# Nanobody mutations against a Flavobacteriales Big-1 domain-containing protein

Target sequence: MKNFISLLFLIVFLSSCYKEKKTIVTVLVKDENGQSLQNAEVRLFAEPTSTSENNLINDYKNFSNAKGEVFFNLTNIYQPGQTGVGVLALEGKLNSLFGTNIVSIEQEKNNIVQLILY

Starting nanobody (numbered sequentially, not by an antibody scheme): QVQLVESGGGLVQAGGSLRLSCAASRSLSSKTIMGWYRQAPGKQRELVADILDENIISYADSVKGRFTIARDNAKNTAYLQMNSLKPEDTAVYYCNAYNVSPDGEDLWGQGTQVTVSS

This is the structural model for those sequences.
Amino acid sequence: MKNFISLLFLIVFLSSCYKEKKTIVTVLVKDENGQSLQNAEVRLFAEPTSTSENNLINDYKNFSNAKGEVFFNLTNIYQPGQTGVGVLALEGKLNSLFGTNIVSIEQEKNNIVQLILY
Amino acid sequence: QVQLVESGGGLVQAGGSLRLSCAASRSLSSKTIMGWYRQAPGKQRELVADILDENIISYADSVKGRFTIARDNAKNTAYLQMNSLKPEDTAVYYCNAYNVSPDGEDLWGQGTQVTVSS
């Protein structure tokens, strides 16, 4: 039992030592007066390019919370050990309000961007 | 000292279903995202699904339409319903709970084996 427990702990520890830091985009959705907007639909997408091994599809979509925040987990798109900065597009909609922006992605970081809807 | 306890893994035939559970040992903050990553031998760990709430959910493209993530905050528990399982879903599935703030926790479970036989 002790040897099995030690082996299991080692296996789990080795898995944890392969650190996979997450690549996150945090979108702060606001109106033109700076007020946070809840329930805004936000799309995150990449234009077709030869610069990415991973494809972001157009149905990458979430809705803002009560603080106007939207999160996207892009860890699968950005492989470990790659360097460089990707640029992704944002579209936001809430009722008749609409907005767009771009976000430059640094791997293994929380990438924070504002999205103003008009 | 928050611990994540996974359950529900095992062996299932292709086309079958499994439901994974991940219980946190205490309440998590309202900004903590819970989810599942998986790793097959010789492959990198990949996001399967994560959830903040019903408005902020991510799925890997390979599992969309087959897997559903849900969360019960009263029980500090996330669930992954895996339907229409395929042999390529065979992996160790790791529960994760993370907060995007710089000082936030990033917690991992020990992993549970899912094996889908053809």
């Amino acid at each position: 039992m002790k040897n099995f427990i030690s082996l299991l702990f080692l296996i789990v520890f080795l898995s944890s030592c392969y650190k996979e830091k997450k690549t996150i985009v945090t979108v702060l959705v606001k109106d033109e007066n700076g007020q946070s907007l809840q329930n805004a639909e936000v799309r995150l997408f990449a234009e077709p390019t030869s610069t990415s091994e991973n494809n972001l599809i157009n149905d990458y979509k979430n809705f803002s919370n009560a603080k106007g925040e939207v999160f996207f987990n892009l860890t699968n798109i950005y492989q470990p050990g790659q360097t460089g900065v990707g640029v992704l597009a944002l579209e936001g909609k809430l009722n008749s309000l609409f907005g767009t922006n771009i976000v430059s992605i640094e791997q293994e970081k929380n990438n924070i961007v504002q999205l103003i809807l008009y | 000292q928050v611990q994540l306890v996974e359950s529900g893994g095992g062996l299932v035939q292709a086309g079958g279903s499994l439901r994974l559970s991940c219980a946190a040992s205490r309440s998590l903050s309202s900004k903590t995202i819970m989810g599942w990553y998986r790793q097959a031998p010789g492959k990198q760990r990949e996001l399967v699904a994560d959830i903040l709430d019903e408005n902020i959910i991510s799925y890997a493209d390979s599992v969309k339409g087959r897997f559903t993530i849900a969360r019960d905050n009263a029980k500090n528990t996330a669930y992954l319903q895996m339907n229409s399982l395929k042999p390529e879903d065979t992996a160790v599935y790791y529960c994760n709970a993370y907060n995007v703030s710089p000082d936030g926790e990033d917690l991992w479970g020990q992993g549970t084996q899912v094996t889908v036989s053809s």

All structures and binding outcomes here are computational predictions, not experimental measurements.

## CDR1, CDR3 and the neighbouring CDR2 loop

Step 1 introduced K31W/N96E into the binder. K31 in CDR1 formed a salt bridge with target E69 and lay against the like-charged K67, while N96 in CDR3 hydrogen-bonded to target K22. Compared with the parent sequence, the pair produced far looser predicted binding. The variant could not be placed reliably; the lost salt bridge may have contributed.

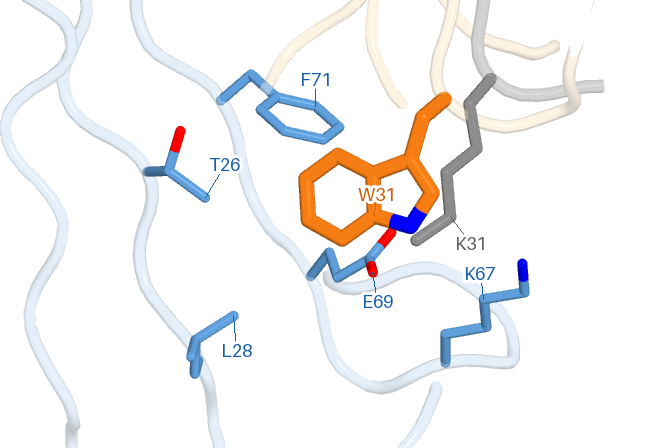
Binder K31W near target K67, E69 and F71, with the old side chain gray, the new one orange and target residues blue. Only one of the repeated predictions is pictured each time, with dashes for its possible hydrogen bonds; the description keeps to bonds found in a majority of the models.

Step 2 tested N96Y/V100M in CDR3, where N96 bonded to target K22 and V100 rested on target F71. Predicted binding went down sharply. No dependable pose emerged, possibly because the larger side chains did not fit.

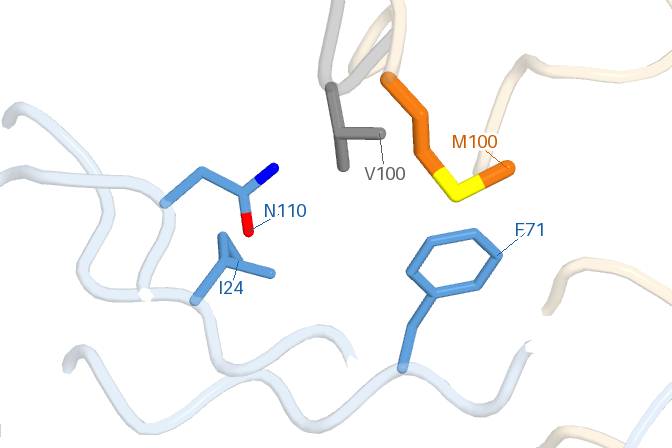
Binder V100M, overlaid on the parent pose, near target I24, F71 and N110.

Step 3 combined I56M/Y98H. I56 in CDR2 contacted target F71, and Y98 in CDR3 lay against target K22 and I24. The pair was destabilizing for modelled binding. The binder docked differently, with M56 on target I112 and H98 touching target K67 and hydrogen-bonding to E69. The original nonpolar contacts may have helped set its orientation.

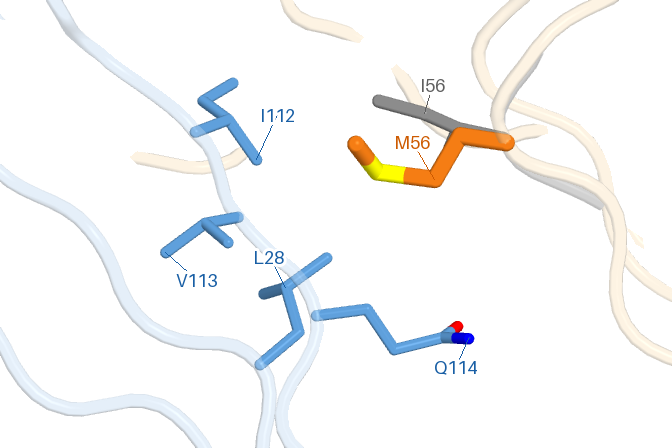
Binder I56M near target L28 and I112, with the old binder overlaid on the new pose.

Step 4 made S58N/E105G. S58 in CDR2 only grazed target N62 and N73, and E105 in CDR3 had no persistent contact. Predicted binding improved, and the variant became the parent sequence. Binder N58 hydrogen-bonded to target N62 and rested against N73, G105 made no lasting contact, and binder K31 no longer sat near target K67. The longer amide plausibly reached a partner that serine could not, although the mutations were not tested separately.

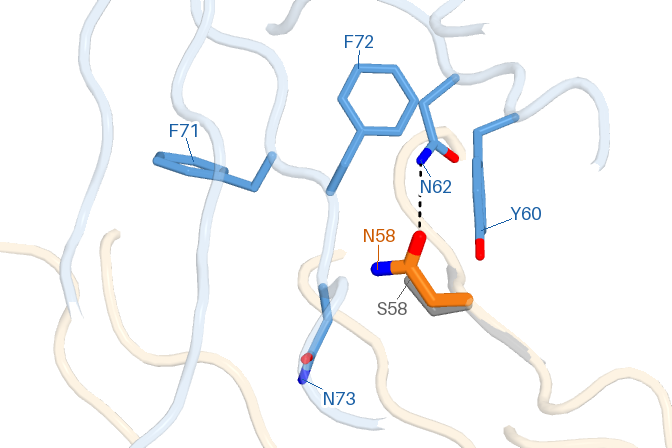
Binder S58N near target N62, F72 and N73.

## Contacts around target F63 and F71

Step 5 introduced D50S/N55D in CDR2. D50 hydrogen-bonded to target N73, and N55 lay against target F63, with a hydrogen bond between their backbones. The variant was predicted to hold the target far more weakly. Its placement was uncertain; serine may have been too short to reach N73, or a charge unwelcome beside F63.

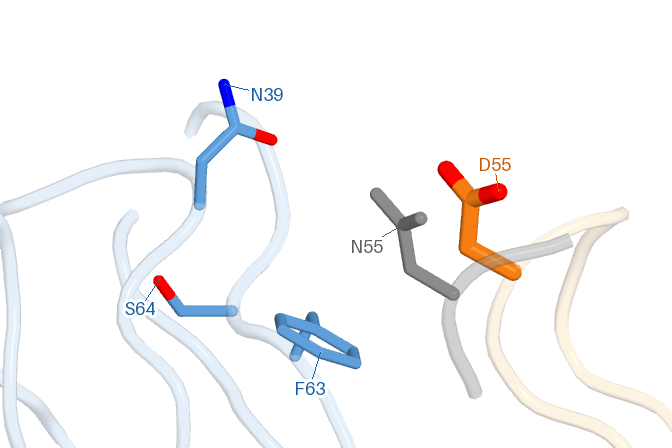
Binder N55D near target N39, F63 and S64.

Step 6 tested K31N/I33L in CDR1, replacing the lysine paired with target E69 and an isoleucine touching target F71. This produced much looser computed binding. In a different pose, N31 met target N110 and I112, and L33 had no stable partner. Losing the salt bridge may have let the loop move.

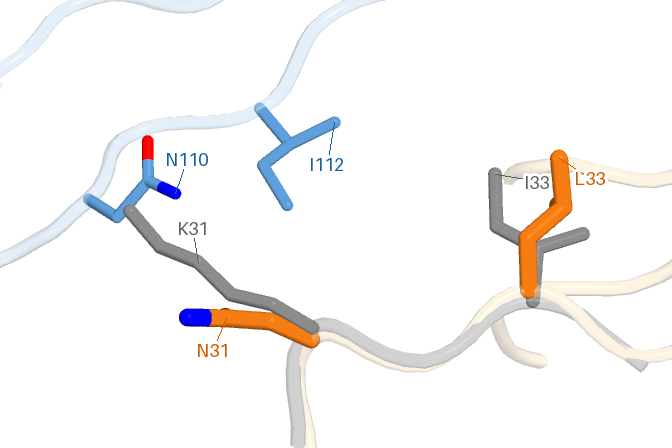
Binder K31N/I33L near target N110 and I112, with the old binder overlaid on the new pose.

Step 7 made L52I/V100T. L52 in CDR2 and V100 both contacted target F71, and the V100 backbone now bonded to target N110. Predicted binding went down. Both replacements still touched F71, but the N110 bond disappeared and binder K31 again approached target K67. Threonine's hydroxyl may have suited the aromatic ring less well than valine's methyl.

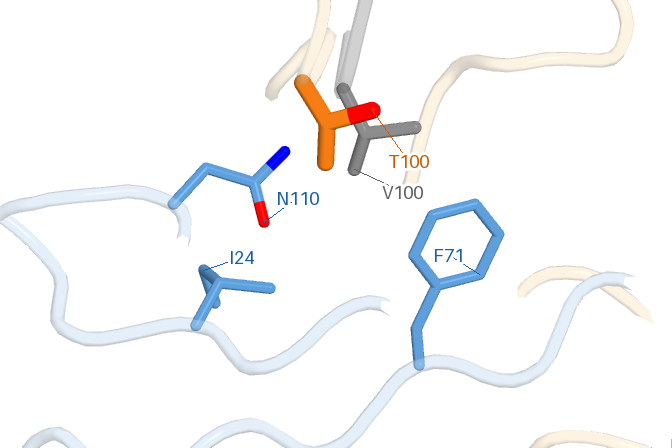
Binder V100T near target I24, F71 and N110.

Step 8 combined I56W/N96T. I56 sat against target N62 and F71, and N96 bonded to target K22. The pair was strongly destabilizing in the prediction. No reliable arrangement was found, perhaps because tryptophan crowded its site or threonine could not reach K22.

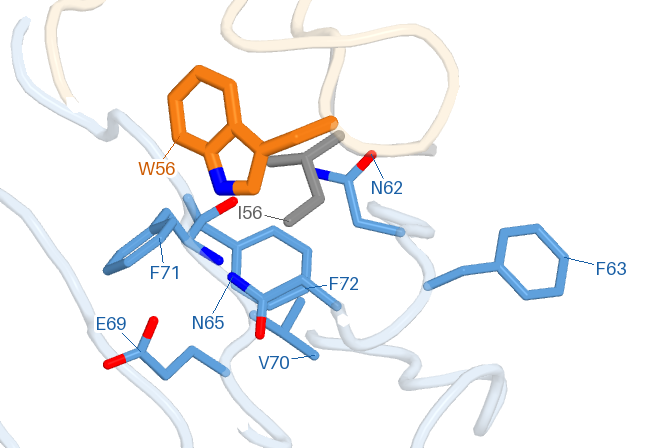
Binder I56W near target N62, V70 and F71.

Step 9 introduced N55V/I56F, changing the CDR2 neighbours that contacted target F63 and target N62 and F71, respectively. Modelled binding suffered greatly. The pose was unresolved; branching at 55 or a ring at 56 could have disturbed the backbone pairing with F63.

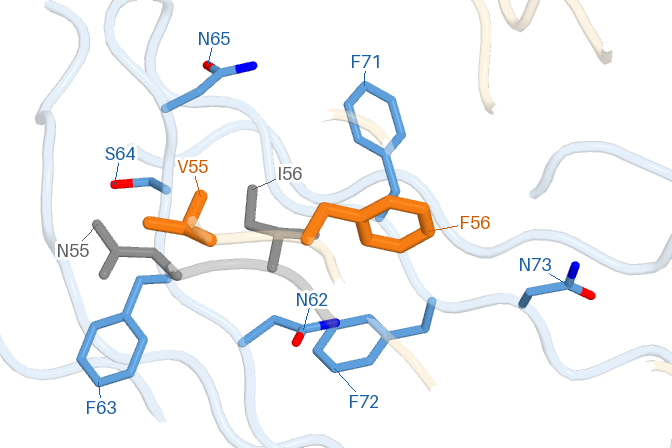
Binder N55V/I56F near target N62, F63 and F71.

Step 10 tested I33L/V100I. Both original residues touched target F71, and the V100 backbone bonded to target N110. The variant was predicted to hold the target more tightly and became the parent sequence. I100 kept the F71 contact without the N110 bond, L33 only brushed target I24, and binder N58 gained a bond to the backbone of target N73. Isoleucine's extra carbon may have filled space beside F71. I33L also appeared in step 6, which suggests that K31N caused that loss.

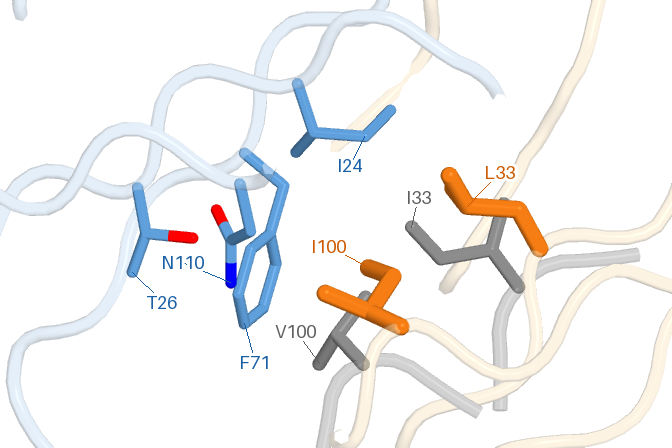
Binder I33L/V100I near target I24, T26 and F71.

Step 11 made D50Q/I56M, altering the residues that bonded to target N73 and contacted target F71, respectively. This produced far looser predicted binding. The binder had no trustworthy placement. As both positions had already changed in unfavorable pairs, either could have been responsible.

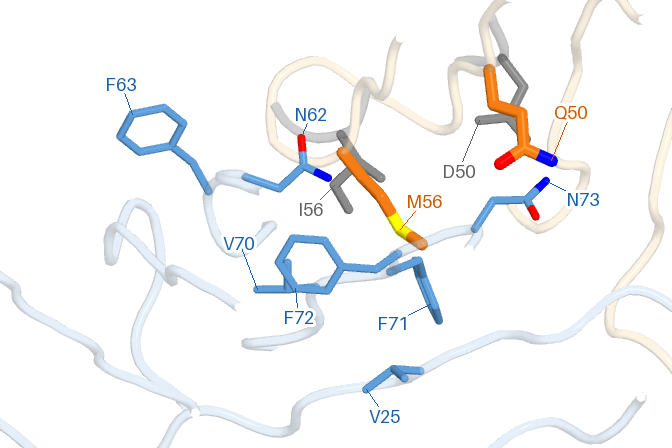
Binder D50Q/I56M, overlaid on the parent pose, near target N62, F71 and N73.

Step 12 combined D53Q/N96Y. D53 in CDR2 made only slight contact with target N65, as did N96 with target K22. Computed binding fell steeply. No pose could be assigned with confidence, and such light contacts did not explain the loss. Every mutation of N96 had accompanied this result, hinting at a structural role.

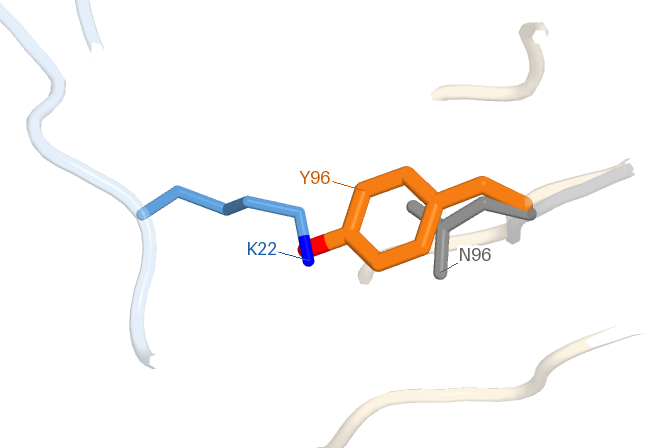
Binder N96Y, overlaid on the parent pose, near target K22.

## CDR2 along target N62 and N73

Step 13 introduced I57L/Y59I in CDR2. The I57 backbone bonded to target N62, while Y59 skimmed target Y60. The pair was roughly neutral for predicted binding and was not retained. The pose shifted, bringing L57 against target F71, F72 and N73 and leaving I59 without a regular partner. Binder K31 met target F71 and neared K67, and binder L33 reached target K22, but framework Y37 lost target K22 and N73, and framework L47 lost N73. Gains and losses apparently balanced.

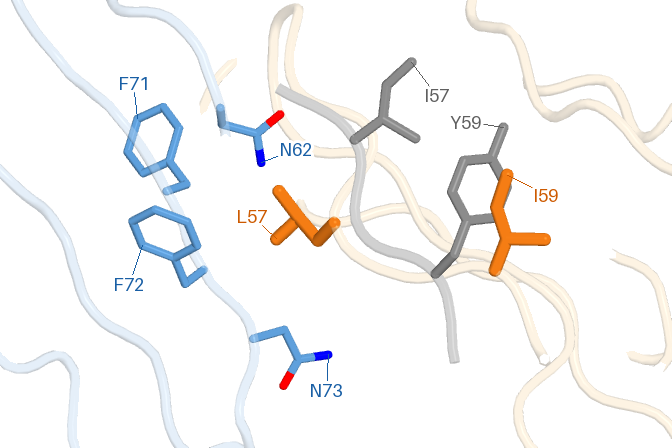
Binder I57L/Y59I near target N62, F71, F72 and N73.

Step 14 tested L52Y/I57S. L52 contacted target F71, and I57 bonded through its backbone to target N62. Modelled binding improved, making this the parent sequence. Both interactions persisted, so the contacts alone did not explain the gain. Tyrosine may have offered F71 a broader aromatic surface, while a backbone bond needed no large side chain at 57.

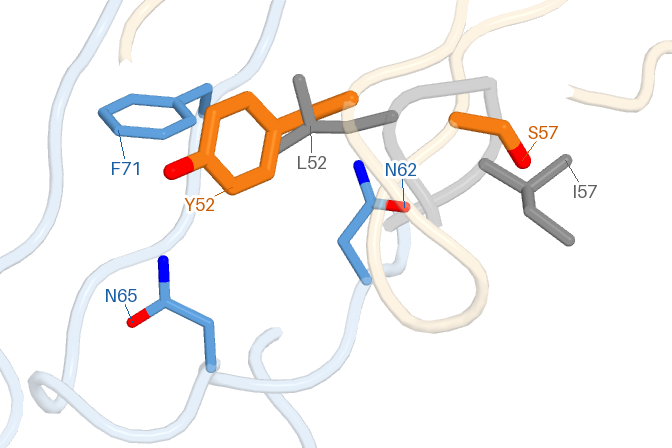
Binder L52Y/I57S near target N62, N65 and F71.

Step 15 made N55S/I100L. N55 lay against target F63 and now hydrogen-bonded to target N39 and the backbones of F63 and S64; I100 touched target F71. The variant was expected to hold the target much more weakly. S55 had no lasting contact, and binder N58 lost its bond to target N62. L100 touched target I24 and F71, binder I56 reached target N65, and binder N96 bonded to target K22. These additions probably could not replace the network around N55.

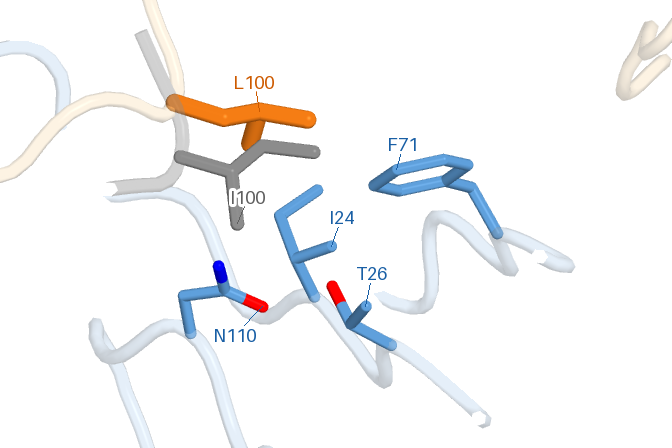
Binder I100L near target I24, T26 and F71.

Step 16 combined N58S/D106S. Binder N58 lay against target F72 and N73 and bonded to N62 and the N73 backbone; D106 in CDR3 formed a salt bridge with target K22. The pair produced looser predicted binding. S58 only grazed target N73, and S106 scarcely reached target E20 and K22. Binder Y37 and Y98 gained hydrogen bonds to K22, and Y37 met target T75, but this apparently did not offset the two lost polar anchors.

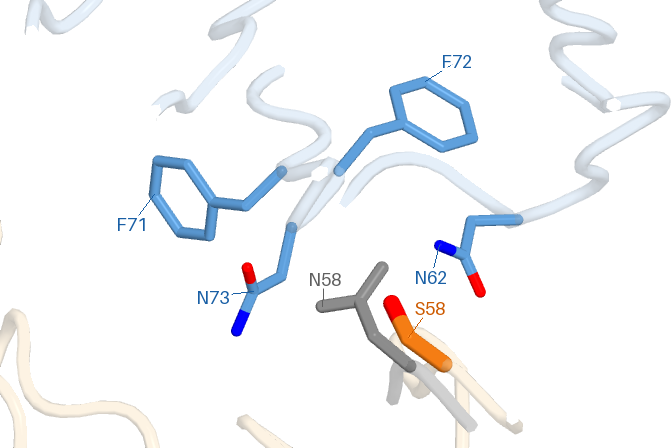
Binder N58S near target N62, F72 and N73.

Step 17 introduced S57I/N58E, changing two residues that bonded to target N62, with binder N58 also contacting target F72 and N73. Computed binding dropped sharply. I57 kept its backbone bond and E58 kept the F72 and N73 interactions, but E58 and binder I56 were both out of contact with N62. The binder I100 backbone gained a bond to target N110. Glutamate may have been too long or poorly suited by its charge, and undoing I57S may also have mattered.

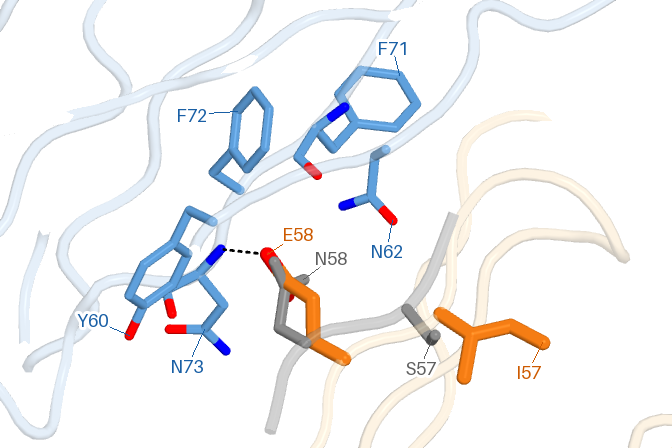
Binder S57I/N58E near target Y60, N62, F72 and N73.

Step 18 tested K31H/N58Q. K31 paired with target E69, and binder N58 bridged target N62, F72 and N73. The pair was destabilizing for predicted binding. H31 touched target F71 and replaced the salt bridge with a hydrogen bond to E69. Q58 retained the F72 and N73 interactions but missed N62, suggesting that length mattered even with the amide preserved.

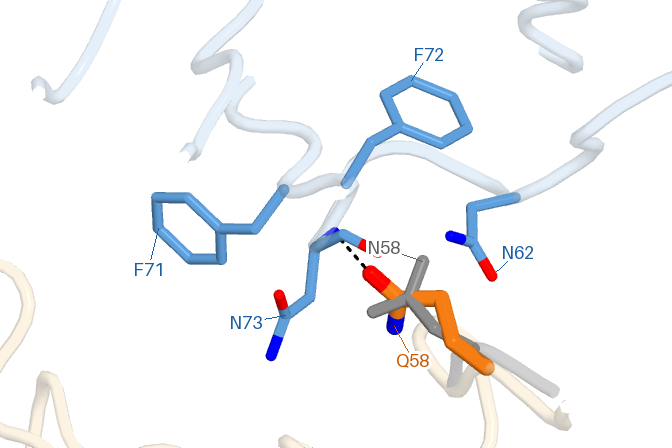
Binder N58Q near target N62, F72 and N73.

## The interface as a whole

The best design came from step 14 and carried I33L/L52Y/I57S/S58N/V100I/E105G. It had a confidently modelled interface and was predicted to bind far better than the starting nanobody.

Final sequence: QVQLVESGGGLVQAGGSLRLSCAASRSLSSKTLMGWYRQAPGKQRELVADIYDENISNYADSVKGRFTIARDNAKNTAYLQMNSLKPEDTAVYYCNAYNISPDGGDLWGQGTQVTVSS

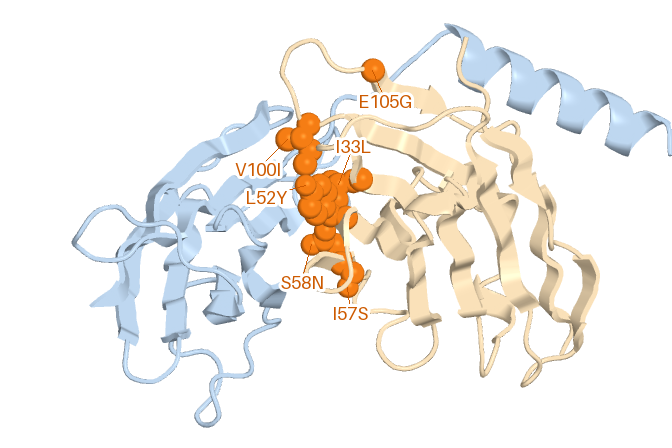
The final complex, with the target pale blue, the binder pale orange and side chains that differ from the start as orange spheres.

The predictions favored surrounding target F71 with an aromatic residue at binder position 52 and branched hydrophobic residues at 56 and 100. They also favored short polar side chains along the adjoining target surface: binder N55 at target N39, F63 and S64, binder N58 between target N62 and N73, and binder D50 at target N73. Binder position 57 contributed through its backbone and could be small.

The preferred charge pairs were binder K31 with target E69 and binder D106 with target K22, with binder Y98 covering target K22 and I24. Framework Y37 and L47 supported the contact with target N73, while framework Q44 and R45 reached target Q79; none of these four was mutated.

Because mutations came in pairs, individual preferences remain inferences. The predictions argued against replacing binder D50, N55 or N96, placing methionine or an aromatic ring at 56, lengthening or shortening the asparagine at 58, and giving up either salt bridge.